A tyrosine on a strand of the target, a PqqD family protein from Paenibacillus darwinianus, lay within reach of two helices of a 69-residue minibinder. Around it were aliphatic and polar side chains and a short loop with accessible backbone. All structures and binding changes described here were computed, and none was checked by experiment.

Target sequence: MQAKYVLNIGPASYKMNRKMIDKERQQMSSLSLLSIPAKAAAVRSQSMPPDMILLNLNSGYYYSTNPVGAAVWACCDGLQSVRAIISEVAAAFGVPAEEVQGDILDFLTDMAGEGLLRV

Starting binder: PKRFIFRNGDEEFVVEVEDEEEAEIPQRLLERHGHGMSVEELEELVRLANANDFDGFVNRFIEDIYLNL

Computed backbone of the complex, before any changes:
């Protein structure tokens, strides 16, 4: 039953385990609230409710995430800042933005490190 | 045209695509994840690849992975 990657609202929960297996990844971007992330061209996603699957065609790795992660992914459109994404997702789930800012930043940073985002 | 063979136990699946770049993704995905798939799943993926239906291949591949989680 274990998903390969899941983001929960609230305290940080699961990190991507593939980082530990695939230590040769070198592009860990430092995201800021001003960054404007976009989906990388080689990533495909598919909703499999309640989950979403992300497949990186370049690496061949796949990831699953929950509805919060899916909402963050949907907001990565190359048009809005991380600050705006945090606000939108927090509002969608009825929580204060400051309670989820760190988790969403960590999730976006992890996705960028897996080559799922372009920043 | 690019031809590669995916082997899973005693079974062989031949995939022929029109372009070397188009072959890399199906080959990578099958080599990384195909050994956990059934013959029926692999036959359909190979059919889609051989029909040059890249989007169909990727969508079906994601479904197969998810159903096997």
């Amino acid at each position: 039953m274990q998903a390969k990657y899941v983001l929960n609202i609230g305290p940080a929960s699961y990190k991507m385990n593939r980082k530990m297996i695939d230590k040769e990844r070198q592009q860990m971007s430092s995201l800021s609230l001003l960054s404007i992330p976009a989906k990388a061209a080689a990533v495909r996603s598919q909703s499999m409710p309640p989950d979403m699957i992300l497949l990186n065609l370049n690496s061949g790795y796949y990831y699953s995430t929950n509805p919060v992660g899916a909402a963050v992914w949907a907001c990565c459109d190359g048009l809005q800042s991380v600050r705006a994404i945090i606000s939108e997702v927090a509002a969608a789930f009825g929580v204060p933005a400051e309670e989820v800012q760190g988790d969403i930043l960590d999730f976006l940073t992890d996705m960028a490190g897996e080559g799922l985002l372009r920043v | 045209p690019k031809r590669f063979i995916f082997r899973n136990g005693d079974e062989e699946f031949v995939v022929e695509v029109e372009d070397e770049e188009e072959a890399e993704i199906p080959q990578r995905l099958l080599e990384r994840h195909g050994h956990g798939m059934s013959v029926e799943e692999l036959e359909e993926l190979v059919r889609l690849a051989n029909a040059n239906d890249f989007d169909g291949f990727v969508n079906r591949f994601i479904e197969d992975i998810y159903l096997n989680l």

That tyrosine was the target's Y62. Binder helix 1 ran along the target's L57–G60 segment, while helix 3 covered the target's R44, Q46, M48, I53 and L55. Each variant was built on the best design so far, initially the starting binder.

R32E/H33Y yielded a binder predicted to grip the target far less firmly. Y33 kept the histidine's hydrogen bond to the target's G60 backbone and its contact with Y62. E32 lost the arginine's bond to the target's S59 backbone and its packing against G60 and Y61. This suggested position 32 as the cause, since a carboxylate cannot replace arginine as a donor, though neither substitution was isolated.

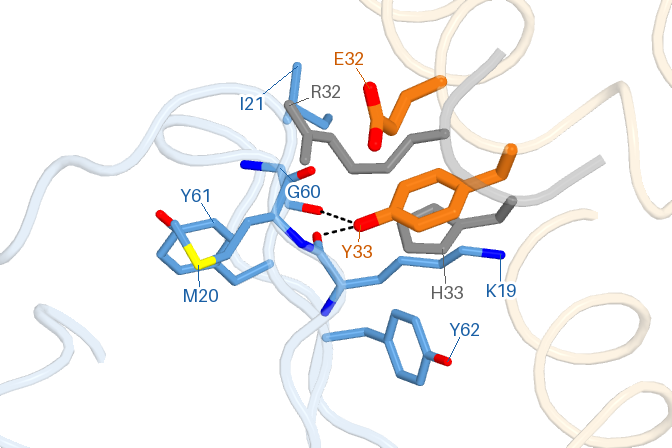
R32E/H33Y near target G60, Y61 and Y62, with the old binder overlaid on the new pose; old side chains are gray, new ones orange and target residues blue. Throughout, dashed lines are the polar contacts of just the one model drawn; the discussion ignores those that don't recur across predictions.

The R32Y/L69W form performed worse in the model. W69 extended its reach from the target's Y62 to K4, Y63 and S64. Y32 lay against the target's S59 and G60 but made no backbone hydrogen bond, a loss the broader tryptophan contact may have failed to repay.

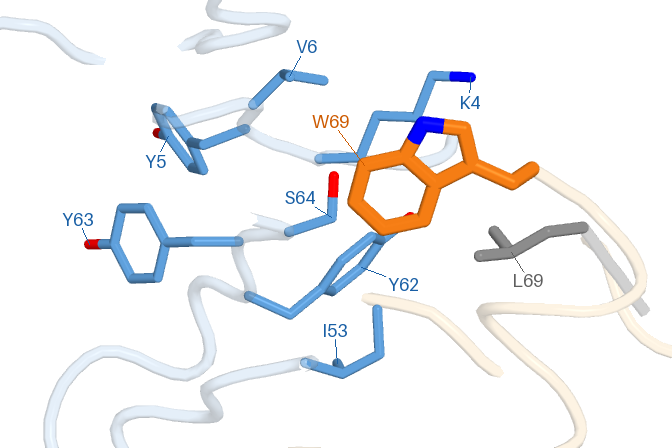
L69W beside target K4, Y62, Y63 and S64.

With I25L/E63D, predicted affinity fell sharply. L25 still met the target's L57, but the shorter D63 lost the hydrogen bond to the target's Q46 and only grazed M48. A new bond from binder N59 to target R44 did not rescue the pair.

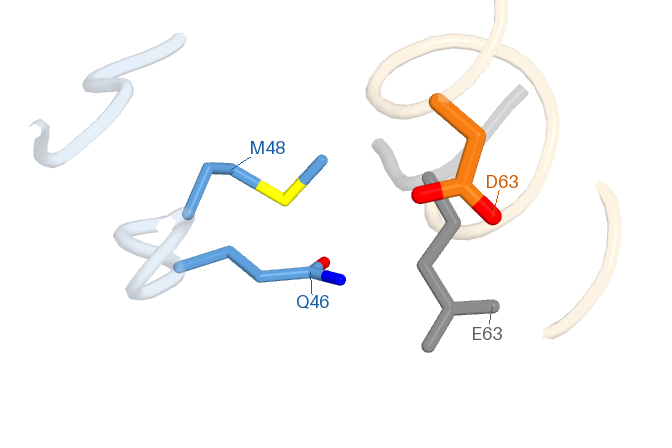
E63D with target Q46 and M48.

I25F/R32E gave a weaker modelled grip. F25 stayed on the target's L57, although binder V58 lost contact with that leucine. E32 again gave up the target's S59–Y61 segment and merely brushed A12 and K15.

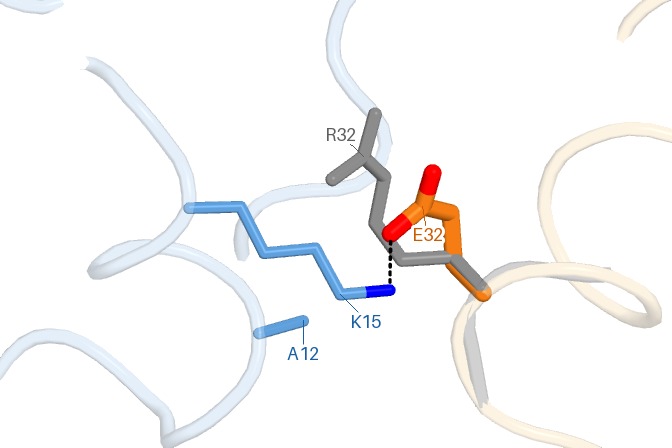
R32E near target A12 and K15, with the old binder overlaid on the new pose.

E63D/L69A fared worse in the prediction. Here D63 kept the hydrogen bond to the target's Q46, so aspartate could reach it, but no longer rested against M48. The small A69 scarcely met the target's Y62. Either loss could have contributed.

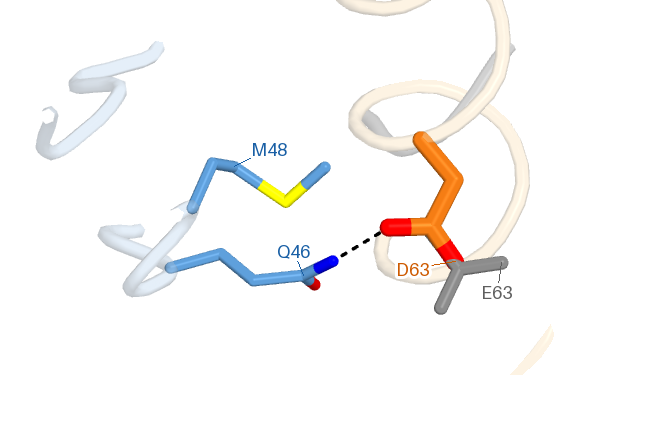
E63D beside target Q46 and M48.

Computed affinity dropped steeply with R28W/I65F, and the binder could not be placed reliably. R28 had hydrogen-bonded to the backbone of the target's L57 and N58, and I65 had leaned on its Y62. Lost bonds or crowding by the new rings were both plausible causes.

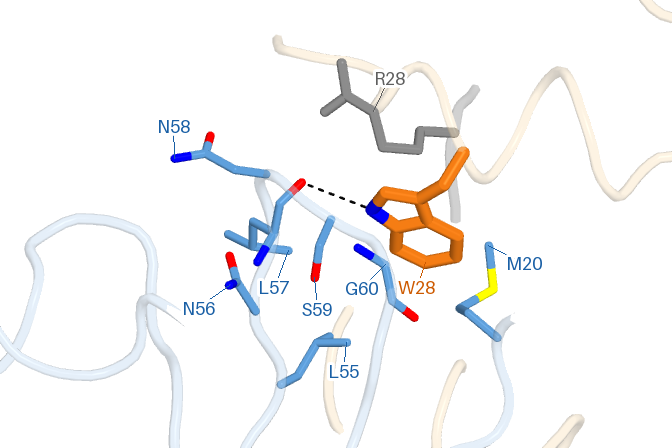
R28W at the target segment from L55 to G60.

I65W/Y66H was expected to hold the target far less firmly, and its pose was also uncertain. Y66 had lain against the target's M48, D51 and I53 while hydrogen-bonding to D51 and the M48 backbone. Histidine was probably too short to do the same, but the added bulk at 65 may have shared the blame.

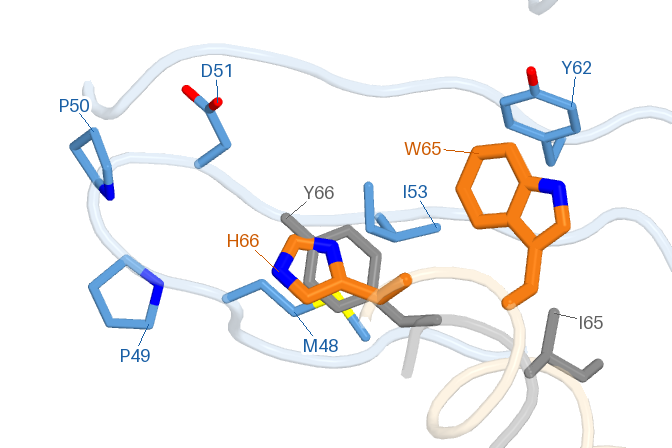
I65W/Y66H near target M48, D51, I53 and Y62.

L29V/I62N performed far worse, with no dependable predicted complex. Both original residues had contacted the target's L55, and I62 had also met Q46 and I53. Shortening one and making the other polar presumably weakened this hydrophobic centre.

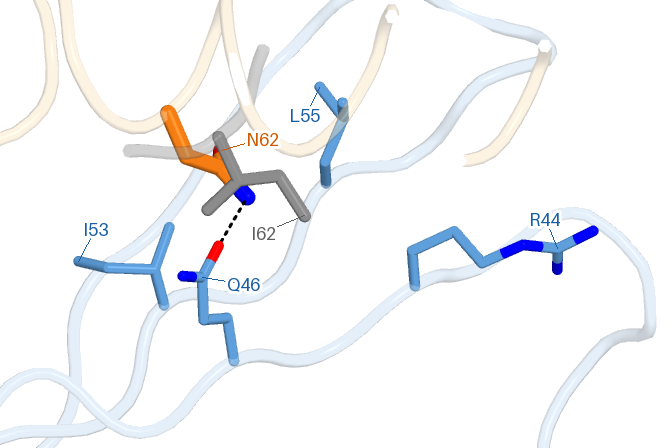
I62N among target R44, Q46, I53 and L55.

As a result of Y66D alone, predicted affinity decreased greatly. D66 retained only contact with the target's M48, and binder E63 lost its bond to the target's Q46. The tyrosine's ring packing and hydrogen bonds were gone, and a negative charge near the target's D51 probably added to the cost.

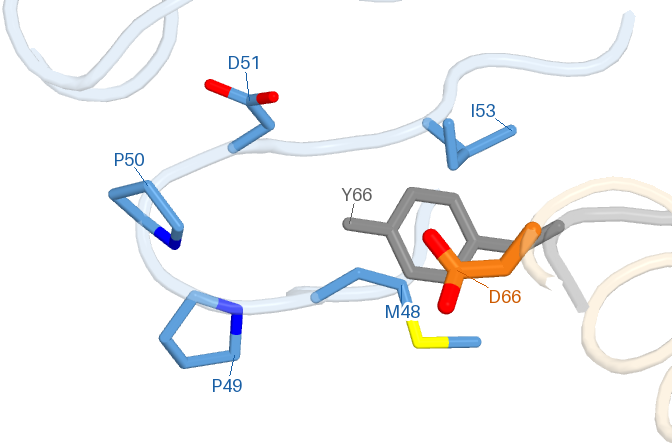
Y66D near target M48, D51 and I53.

H33V yielded a far weaker predicted grip and no trustworthy pose. Valine could not supply the histidine's side-chain hydrogen bond to the target's G60 backbone, and offered less reach toward Y62. Either role could have been what mattered.

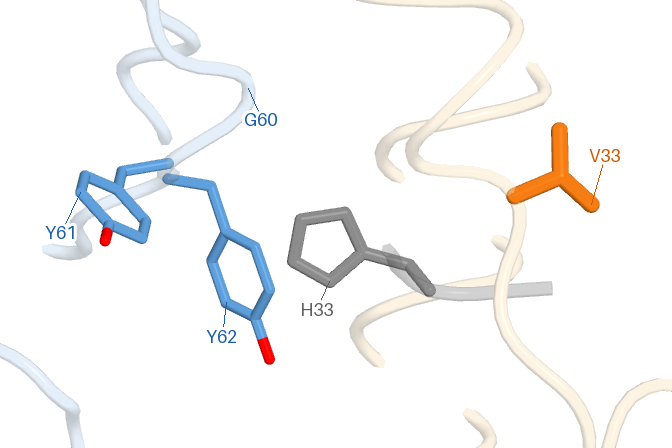
H33V laid onto the earlier design's pose, beside target G60, Y61 and Y62.

The E63Q/L69Q form performed better in the model and became the best design so far. Q63 lay against the target's M48 without the bond to Q46, and Q69 made only glancing contact with Y62. The contacts did not explain the gain. Removing a charge at 63 or an exposed hydrophobic group at the binder's terminus may have helped.

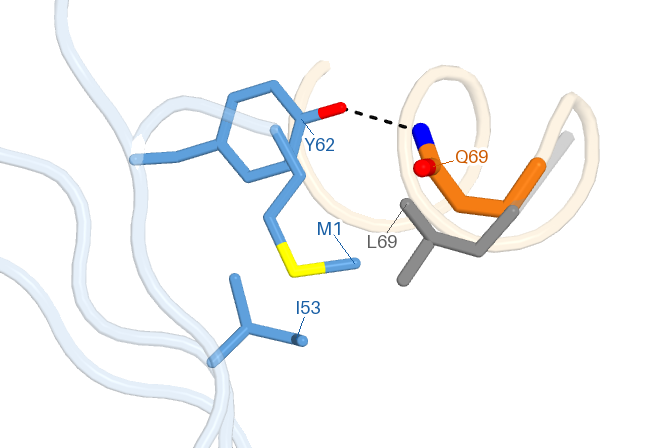
L69Q with target M1, I53 and Y62.

Adding E41Q/N59D raised predicted affinity, and both substitutions were carried forward. Position 41, on helix 2, stayed off the interface. N59 had only skimmed the target's Q46, whereas D59 hydrogen-bonded to it through its own backbone, and Q63 now bonded to Q46 too. Binder R32 gained packing against target S59, while binder F54 left target L57. Better engagement of Q46 was a possible reason, but neither substitution was tested alone.

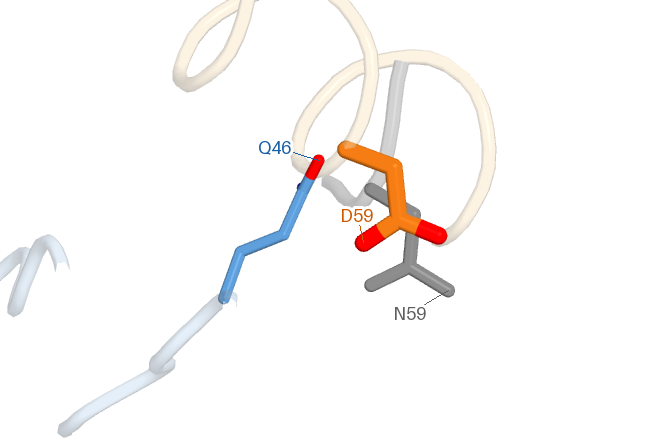
N59D beside target Q46.

R28Q/R32Q produced a binder computed to grip less firmly than the best design so far. Q32 kept the hydrogen bond to the target's S59 backbone but lost the packing along S59–Y61, and Q28 made no lasting contact. Binder F54 regained target L57 as binder V58 lost it. Arginine's length seemed to matter alongside its donor groups.

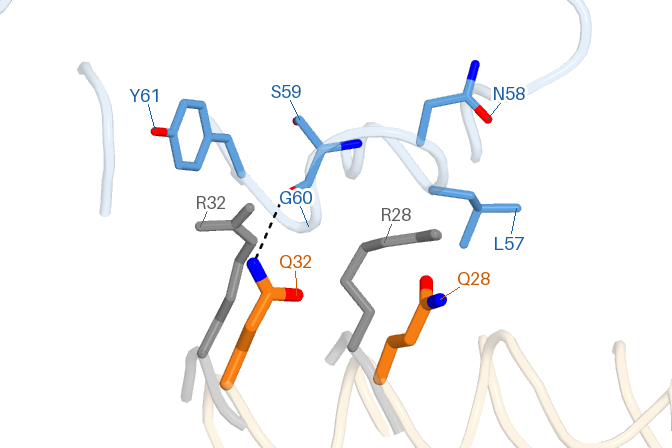
R28Q/R32Q along target L57 to Y61.

The P26V form performed better in the prediction and was kept. Neither residue contacted the target steadily, but binder F54 returned to the target's L57. The benefit was probably indirect: replacing proline restores a backbone NH and may have let helix 1 settle more favorably.

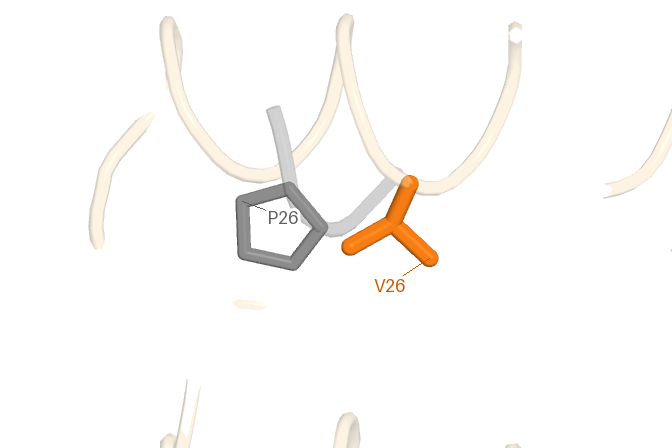
P26V, with no target residue close enough to be drawn.

With I62V, modelled affinity decreased. Valine still met the target's Q46, I53 and L55 but lost R44, which isoleucine reached in the best design so far. The missing methyl group apparently left the site underfilled.

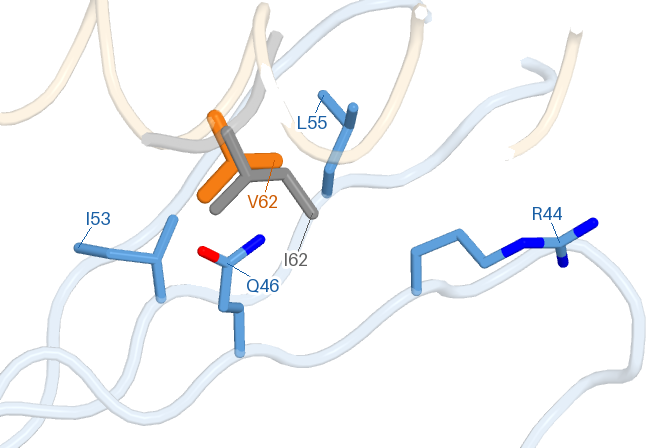
I62V among target R44, Q46, I53 and L55.

I65W on its own gave a far weaker predicted grip. W65 touched the target's I53 as well as Y62, and binder F61 and I62 gained contacts with that tyrosine. On helix 1, however, R28 and L29 lost packing against the target's G60, and R32 against its Y61. The large ring may have shifted the binder toward Y62 at the expense of the loop.

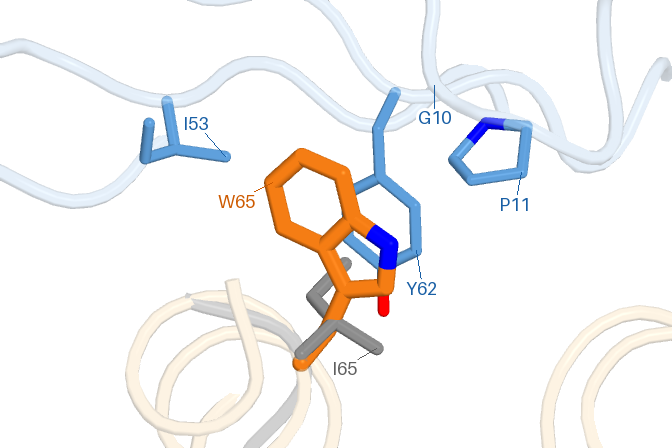
I65W near target I53 and Y62, with the old binder overlaid on the new pose.

The best design overall carried P26V/E41Q/N59D/E63Q/L69Q. It was predicted to bind far better than the starting binder, with a confidently modelled interface.

Final binder: PKRFIFRNGDEEFVVEVEDEEEAEIVQRLLERHGHGMSVEQLEELVRLANANDFDGFVDRFIQDIYLNQ

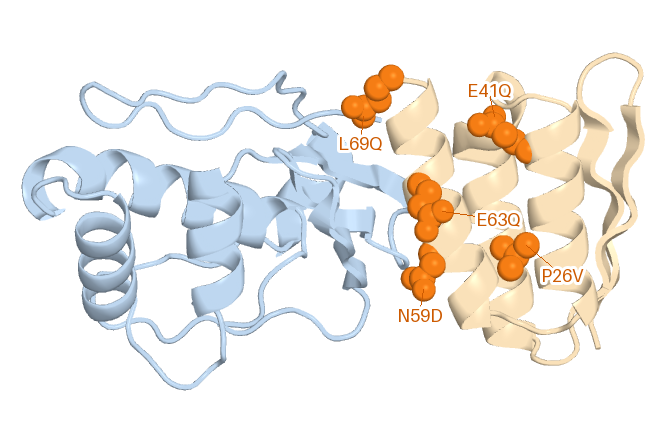
The final complex, with the target pale blue, the binder pale orange and the side chains that differ from the start as orange spheres.

Taken together, the predictions favored hydrogen-bond donors along the target's L57–G60 backbone: long arginines at binder positions 28 and 32, and histidine at 33. They favored a hydrophobic centre, with binder I25, L29, F54, V58, F61 and I62 over the target's I53, L55 and L57, and isoleucine rather than valine at 62. Binder Y66 suited the target's M48 and D51 by combining a ring with a hydroxyl, and binder I65 suited the target's Y62. Binder D59 and Q63 at the target's Q46, and glutamines at 41 and 69, were favored only as parts of pairs, while valine at 26 helped by itself. The clearest things to avoid were valine at 33, tryptophan at 65 and aspartate at 66. Every variant that replaced R32 or put aspartate at 63 was also predicted to bind less well, though always alongside another substitution.